# Reshaping a nanobody interface with a SnoaL-like protein

The starting design is a 117-residue nanobody directed at a SnoaL-like protein from Bacillales. All structures and binding effects here come from computation, not from experiment.

Target sequence: MSTQSNNLKVECTENCGNSPKKMLLKELSIAFAENKISFCMDWMTDDVVWDLIGDKQIQGKANFEKVLIQMQGRRALELHIHNIITHGNTGSVNGTLLLNDQQSVAFCDVYNFRGTVKNAKIKAITSYVIKIS

Starting nanobody, numbered sequentially rather than by an antibody scheme: QVQLVESGGGLVQSGDSLRLSCTASGRVSSVFIMGWYRQAPGKRRELVADIILFIFTGYADSVKGRFTISRDNTKDTVYLQMNSLKPEDTAVYYCNAEDVLLGKEYWGKGTQVTVSS

Modelled complex:
Amino acid sequence: MSTQSNNLKVECTENCGNSPKKMLLKELSIAFAENKISFCMDWMTDDVVWDLIGDKQIQGKANFEKVLIQMQGRRALELHIHNIITHGNTGSVNGTLLLNDQQSVAFCDVYNFRGTVKNAKIKAITSYVIKIS
Amino acid sequence: QVQLVESGGGLVQSGDSLRLSCTASGRVSSVFIMGWYRQAPGKRRELVADIILFIFTGYADSVKGRFTISRDNTKDTVYLQMNSLKPEDTAVYYCNAEDVLLGKEYWGKGTQVTVSS
């Protein structure tokens, strides 16, 4: 896997990638932080919904991609993944992200997969983000 | 379709702080990016800071560590906290908003910030 983490420091608490679905969610979290748009979009359904609670909802893969394109050039300094939990067609990742301007956020992202089949794509992401500095 | 109203500019001394605010109104549902640009006399307008959604911030190198952008989406208001001001920060500061889904950009009328030595 080619890394494009231009100085992104990644830490993951023990056992956060010990199943195929947990490894996928770890890779997606890293790809979002590194703004690896193609990788992220390949895992989304055409009708994916990204709901940033308390802010905006982005409907559709095409619109999601437009938003990610606007975030190109923004660098997180560190990504700390605390927990990855999976059950059935649902998974969640929580952690912290240290941003480029000495600001940090705590996050919890809940992923809903379309079905339980191997390689099922993501139909929804619900994000809870709290500024902590 | 989107109107921007800035406030908070003024004349201050070197080392002082100011807080700018900008409120967006109208069709703001897909306004995902807001930010501040500045233009000093005889210079090009330059990005100072922007914020995507309420989280993803960016800063010009010349203001990092001194300026902080934040956003209050319940009011569609963006703030620029400007600390440790220098005479080089003297400029007209413009609020900018981008409707990312429509590809449209909107500008405020600007607010003057003057920093004397």

The nanobody's CDR2 lays Ile52, Leu53, Phe54, Ile55 and Phe56 across a largely hydrophobic surface that includes target Trp50, Leu52, Met71 and Val129, while its Asp50 pairs with target Arg74. CDR1 sits by target Lys56 and Ile58, and CDR3 meets the helical residues Asn63, Lys66 and Gln70 of the target. Each design is built on the best so far, called the parent, and compared with it.

## Contacts across the three loops

L53E/I55W changes two CDR2 residues: Leu53 rests on target Trp50, Leu52 and Lys56, and Ile55 on target Leu52 and Val129. Predicted affinity falls sharply. Glu53 forms a salt bridge with target Lys56 but lies near the like charge of target Asp55, and Trp55 lies on target Leu99, Val105 and Val129. Neither keeps its hold on target Leu52, and that lost packing may outweigh the new charge pair.

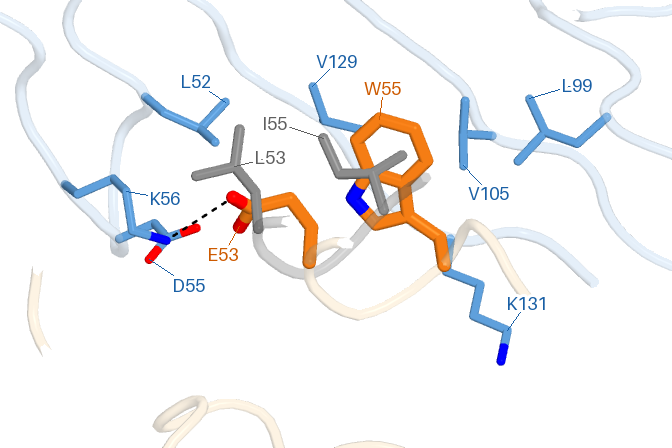
L53E/I55W near target Leu52, Asp55, Lys56 and Val129, with old side chains in gray, new ones in orange and target residues in blue. Each close-up shows one of several predicted models, with close polar atoms joined by dashes; the discussion ignores those that don't recur across predictions.

In CDR3, L101R replaces a leucine lying against target Asn63. Computed binding goes down. The arginine only grazes target Asn63 and Lys66, perhaps because a positive charge fits poorly beside that lysine.

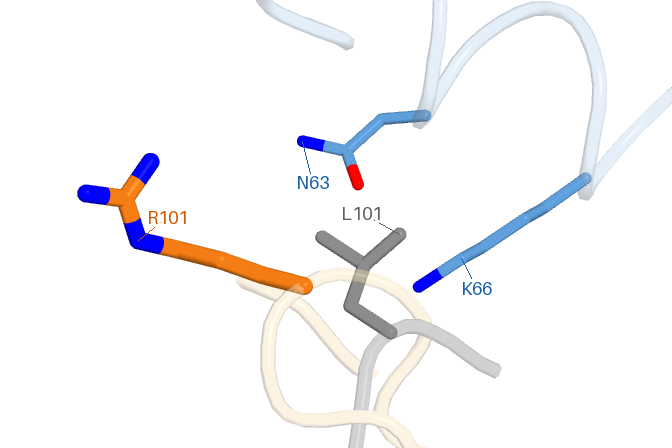
L101R beside target Asn63 and Lys66.

F32Y/D50W alters CDR1's Phe32, which covers target Lys56, Ile58 and Val67, and CDR2's Asp50, the partner of target Arg74. The pair is predicted to be severely damaging. Tyr32 keeps the same neighbors, whereas Trp50 finds no stable contact, making the lost salt bridge the likelier cause.

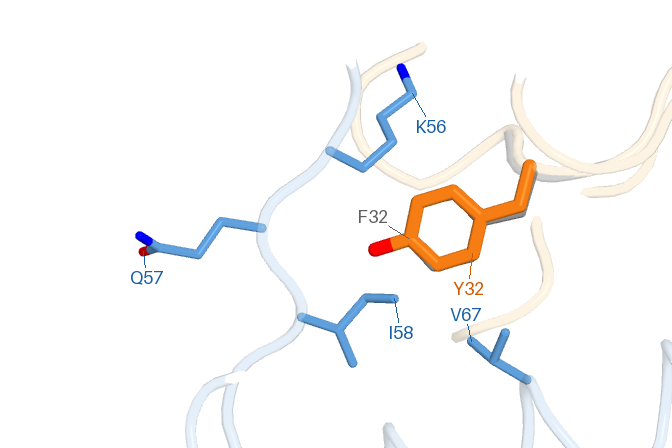
F32Y with target Lys56, Ile58 and Val67.

S29D adds a negative charge in CDR1, where the serine just brushes target Lys56. It is predicted to be advantageous, and this design becomes the parent. Asp29 makes no closer contact, so the structure offers no direct explanation, though longer-range attraction to the lysine is plausible.

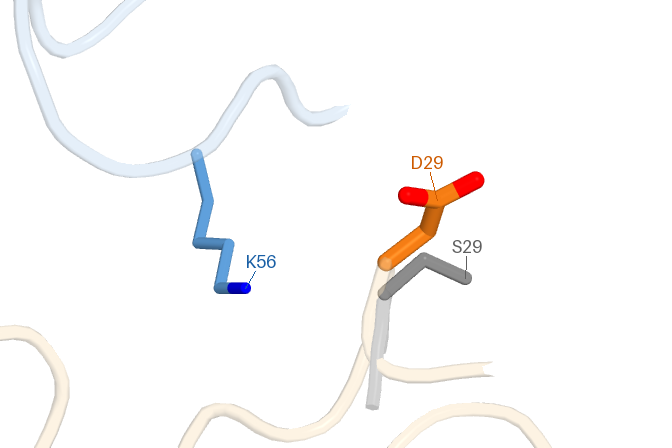
S29D near target Lys56.

D29S/I55F restores that serine and replaces Ile55, which touches target Leu52 and Val129 and makes a backbone hydrogen bond to target Gln103. The design scores below the parent. Phe55 leaves target Leu52 to lie on target Val105, Val129 and Lys131, but undoing S29D could account for the decline by itself.

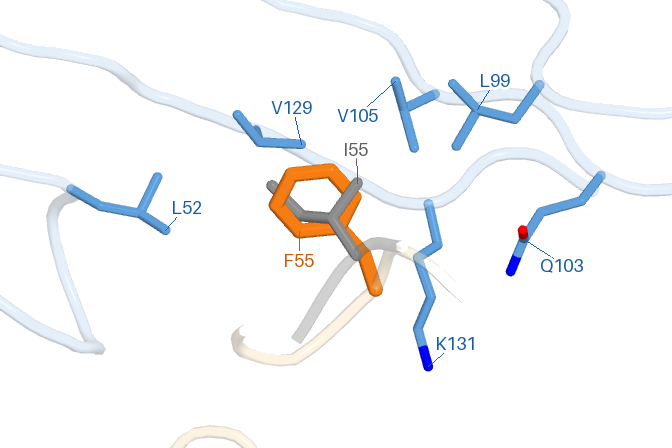
I55F among target Leu52, Val105, Val129 and Lys131.

## Around target Arg74 and Ile58

I52L/G58K changes two CDR2 positions. The nanobody's Ile52 contacts target Gln70, Met71 and Arg74, and Gly58 hardly reaches that arginine. Predicted affinity rises, and both changes are carried forward. The new leucine keeps target Gln70 and Met71, while Lys58 lies along target Gly73 and Arg74. Its long side chain may supply enough packing to offset the like charges, although this design cannot apportion the gain.

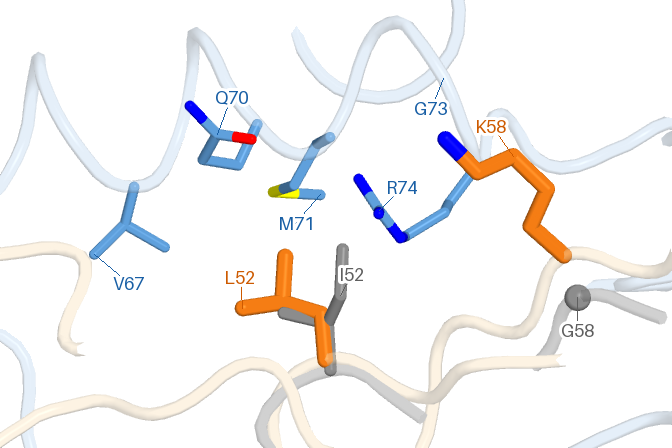
I52L/G58K with target Gln70, Met71, Gly73 and Arg74.

V31Y enlarges a CDR1 valine that, in this parent, nestles against target Lys56, Ile58 and Val67. Computed binding drops steeply. Tyr31 retains the latter two contacts, but the neighboring loop suffers: Phe54 loses its packing on target Leu52 and its backbone bond to target Asp55. The ring probably needs more room than the site offers.

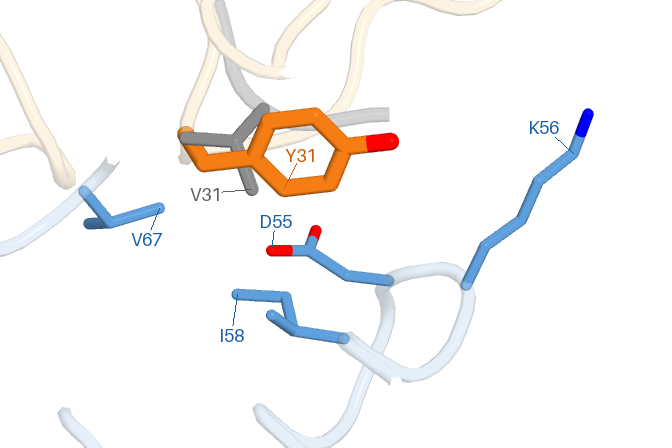
V31Y near target Lys56, Ile58 and Val67, with the old binder overlaid on the new pose.

## The CDR2 aromatics and the flanking loops

F54E/F56Y changes both CDR2 phenylalanines. Phe54 lies on target Leu52, Asp55 and Val129, and Phe56 on target Met71 and Arg74. The combination is predicted to diminish binding. Tyr56 preserves its contacts, but Glu54 gives up both hydrophobic partners and sits beside the negative target Asp55, which suggests the trouble is at position 54.

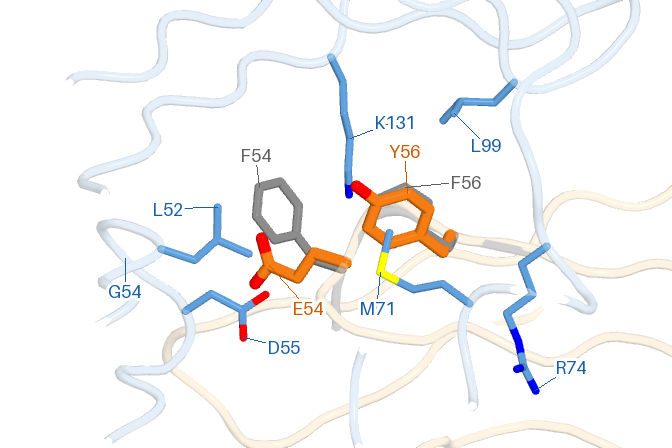
F54E/F56Y with target Leu52, Asp55, Met71 and Arg74.

F54Y/L101Y puts tyrosine in place of the same Phe54 and of Leu101, which now touches target Asn63 and Lys66. The pair is predicted to be tolerated, with no clear gain, so the parent stays. Tyr54 still covers target Leu52 and Asp55 and hydrogen bonds to the backbone of target Val129. Tyr101 keeps target Asn63 and bonds to the backbone of target Gln59. The added polar contacts may merely repay the cost of taking hydroxyls out of water.

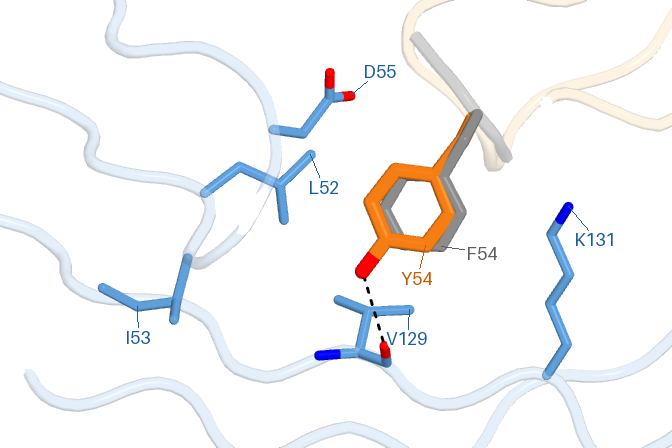
F54Y with target Leu52, Asp55, Val129 and Lys131.

F54I/K58G removes the Phe54 ring from target Leu52 and Val129, and the Lys58 side chain from target Gly73 and Arg74. Predicted affinity falls. Ile54 holds only target Asp55, and Gly58 makes little contact. Both positions lose packing, so either could be responsible.

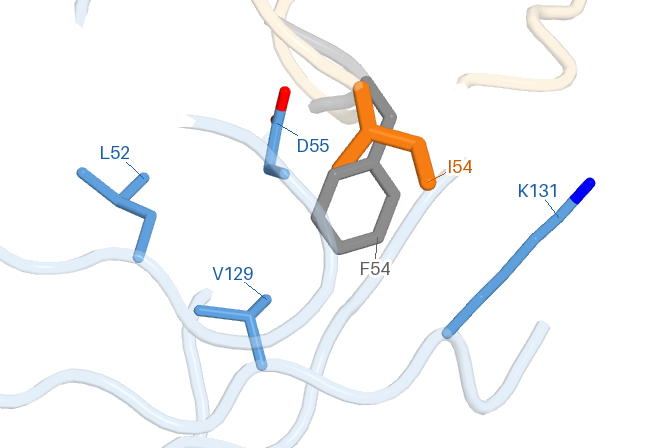
F54I near target Leu52, Asp55 and Val129.

V28T/L102E changes two peripheral residues: Val28 in CDR1 scarcely touches target Lys56, and Leu102 in CDR3 has no lasting contact. The design is predicted to boost binding and becomes the parent. Thr28 makes a backbone hydrogen bond to target Lys56, and Phe32 regains packing on target Lys56, Ile58 and Val67 that had been lost with I52L/G58K. Glu102 stays clear of the target. Valine made the same backbone bond in the starting design, so the benefit may be indirect, and it cannot be assigned to either change.

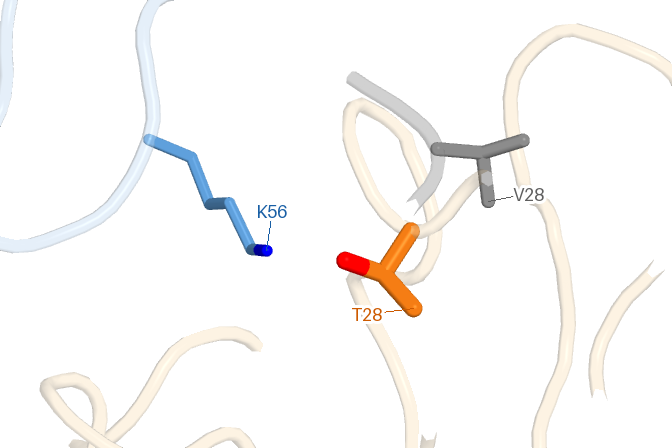
V28T beside target Lys56.

## CDR2 from target Trp50 to Arg74

L53S/V100Q replaces Leu53, on target Trp50, Leu52 and Lys56, and CDR3's Val100, on target Lys66 and Gln70. The design scores far below the parent. Ser53 offers just a hydrogen bond to target Asp55, and Gln100 only skims the valine's partners. Polar groups seem a poor exchange for these two packed side chains.

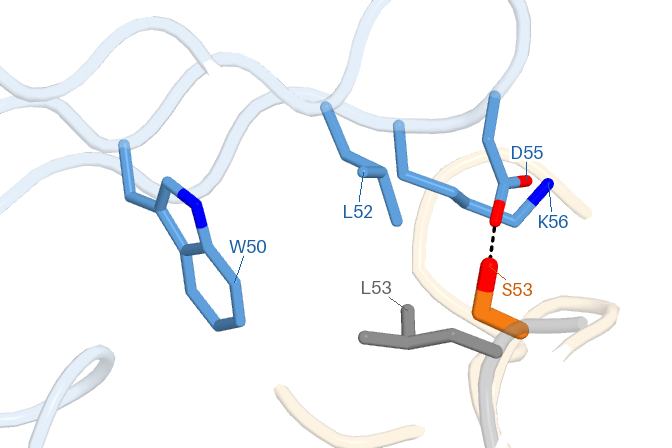
L53S with target Trp50, Leu52, Asp55 and Lys56.

L53F, on its own, places a ring where the leucine meets those same three target residues. Computed binding is about level, and the parent is retained. Phe53 keeps all three and extends to target Ile58 and Val67. The site apparently accepts a larger hydrophobe without rewarding it.

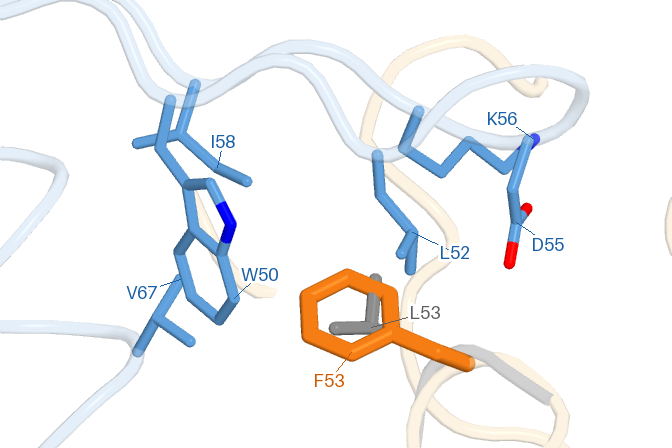
L53F among target Trp50, Leu52, Lys56, Ile58 and Val67.

D50G/F54L removes the aspartate paired with target Arg74 and the ring lying on target Leu52, Asp55, Val129 and Lys131. Predicted affinity plunges. Gly50 contacts nothing steadily, Leu54 keeps only target Asp55, and the nanobody shifts, lifting Phe32 off its partners. Either loss could unsettle the pose.

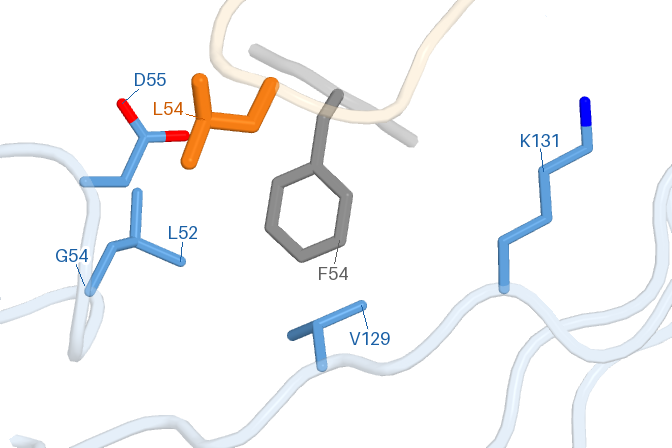
F54L near target Leu52, Asp55, Val129 and Lys131.

L53F/F54I changes the two neighbors that both rest on target Leu52. It is predicted to be damaging. Phe53 again packs broadly, but Ile54 holds only target Asp55, and Ile55 loses target Leu52 and Leu99. Because L53F alone made little difference, F54I is the probable cause, consistent with a preference for a ring at 54.

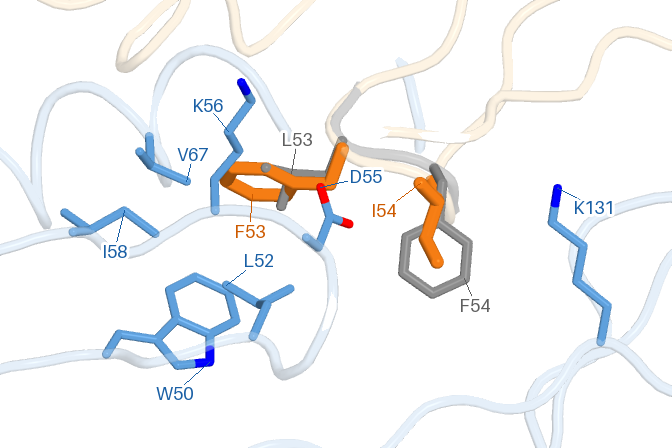
L53F/F54I with target Trp50, Leu52, Asp55 and Lys56.

L52I returns the nanobody's Leu52, which lies on target Gln70 and Met71, to the starting residue. Computed binding goes down. Ile52 keeps both contacts and adds target Arg74, while Tyr59 loses a hydrogen bond to target Gln103. The contacts give no clear reason, but the result suggests that leucine's shape contributed to the earlier I52L/G58K gain.

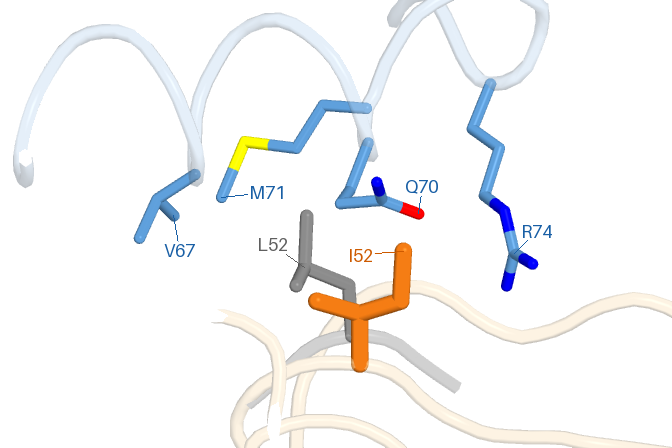
L52I with target Gln70, Met71 and Arg74.

D29G/L53P replaces Asp29, at the fringe of target Lys56, and Leu53, on target Trp50, Leu52 and Lys56. The design is predicted to diminish binding greatly. Gly29 remains marginal, Pro53 touches only target Leu52 and Asp55, and Ile55 slips off target Leu52 and Val129. Proline may distort the loop, compounding the loss of the helpful aspartate.

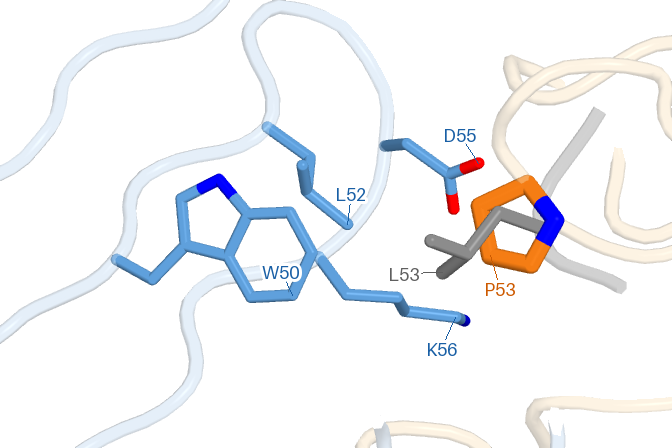
L53P near target Trp50, Leu52, Asp55 and Lys56.

D50G, by itself, removes the side chain that forms the salt bridge to target Arg74. Predicted affinity falls a long way. Gly50 has no stable contact, the pose shifts, and Phe32 again comes off the target. This change is thus enough for a large loss without F54L, and the salt bridge probably helps position the whole nanobody.

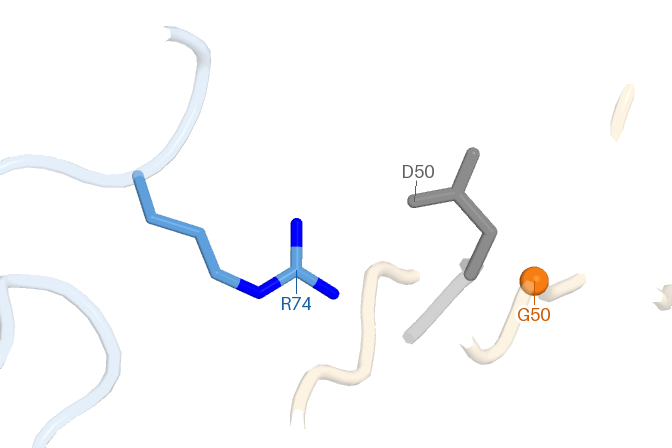
D50G near target Arg74.

## The resulting interface

The best design overall carries V28T, S29D, I52L, G58K and L102E. Its interface is modelled with confidence, and its predicted binding is far better than that of the start.

Final sequence: QVQLVESGGGLVQSGDSLRLSCTASGRTDSVFIMGWYRQAPGKRRELVADILLFIFTKYADSVKGRFTISRDNTKDTVYLQMNSLKPEDTAVYYCNAEDVLEGKEYWGKGTQVTVSS

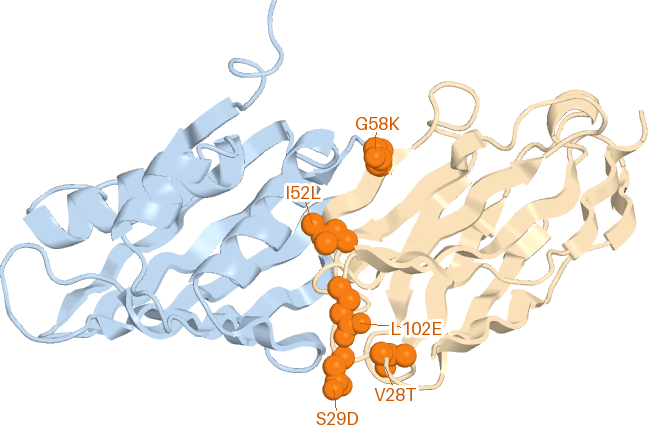
The final complex, with the target in pale blue, the nanobody in pale orange and side chains that differ from the start as orange spheres.

The predictions favor a binder whose CDR2 carries the interface, with Asp50 paired to target Arg74 and a hydrophobic run beside it. They favor leucine over isoleucine at 52, leucine or phenylalanine at 53, and phenylalanine or tyrosine at 54, where the ring reaches target Leu52. Ile55, Phe56 and Lys58 complete that surface, though none was tested alone. In CDR1, the predictions favor aspartate at 29 and a compact residue at 31, with Thr28 supported only alongside CDR3's Glu102. Val100 and Leu101 provide packing against the target's helix.

The models argue against removing Asp50, putting tyrosine at 31 or placing arginine at 101. Designs with a polar residue or proline at 53, or without a ring at 54, also fare poorly, although each carried a second change. Extra contacts alone do not reliably raise predicted affinity, so the salt bridge and the packing around target Leu52 are the features to preserve first.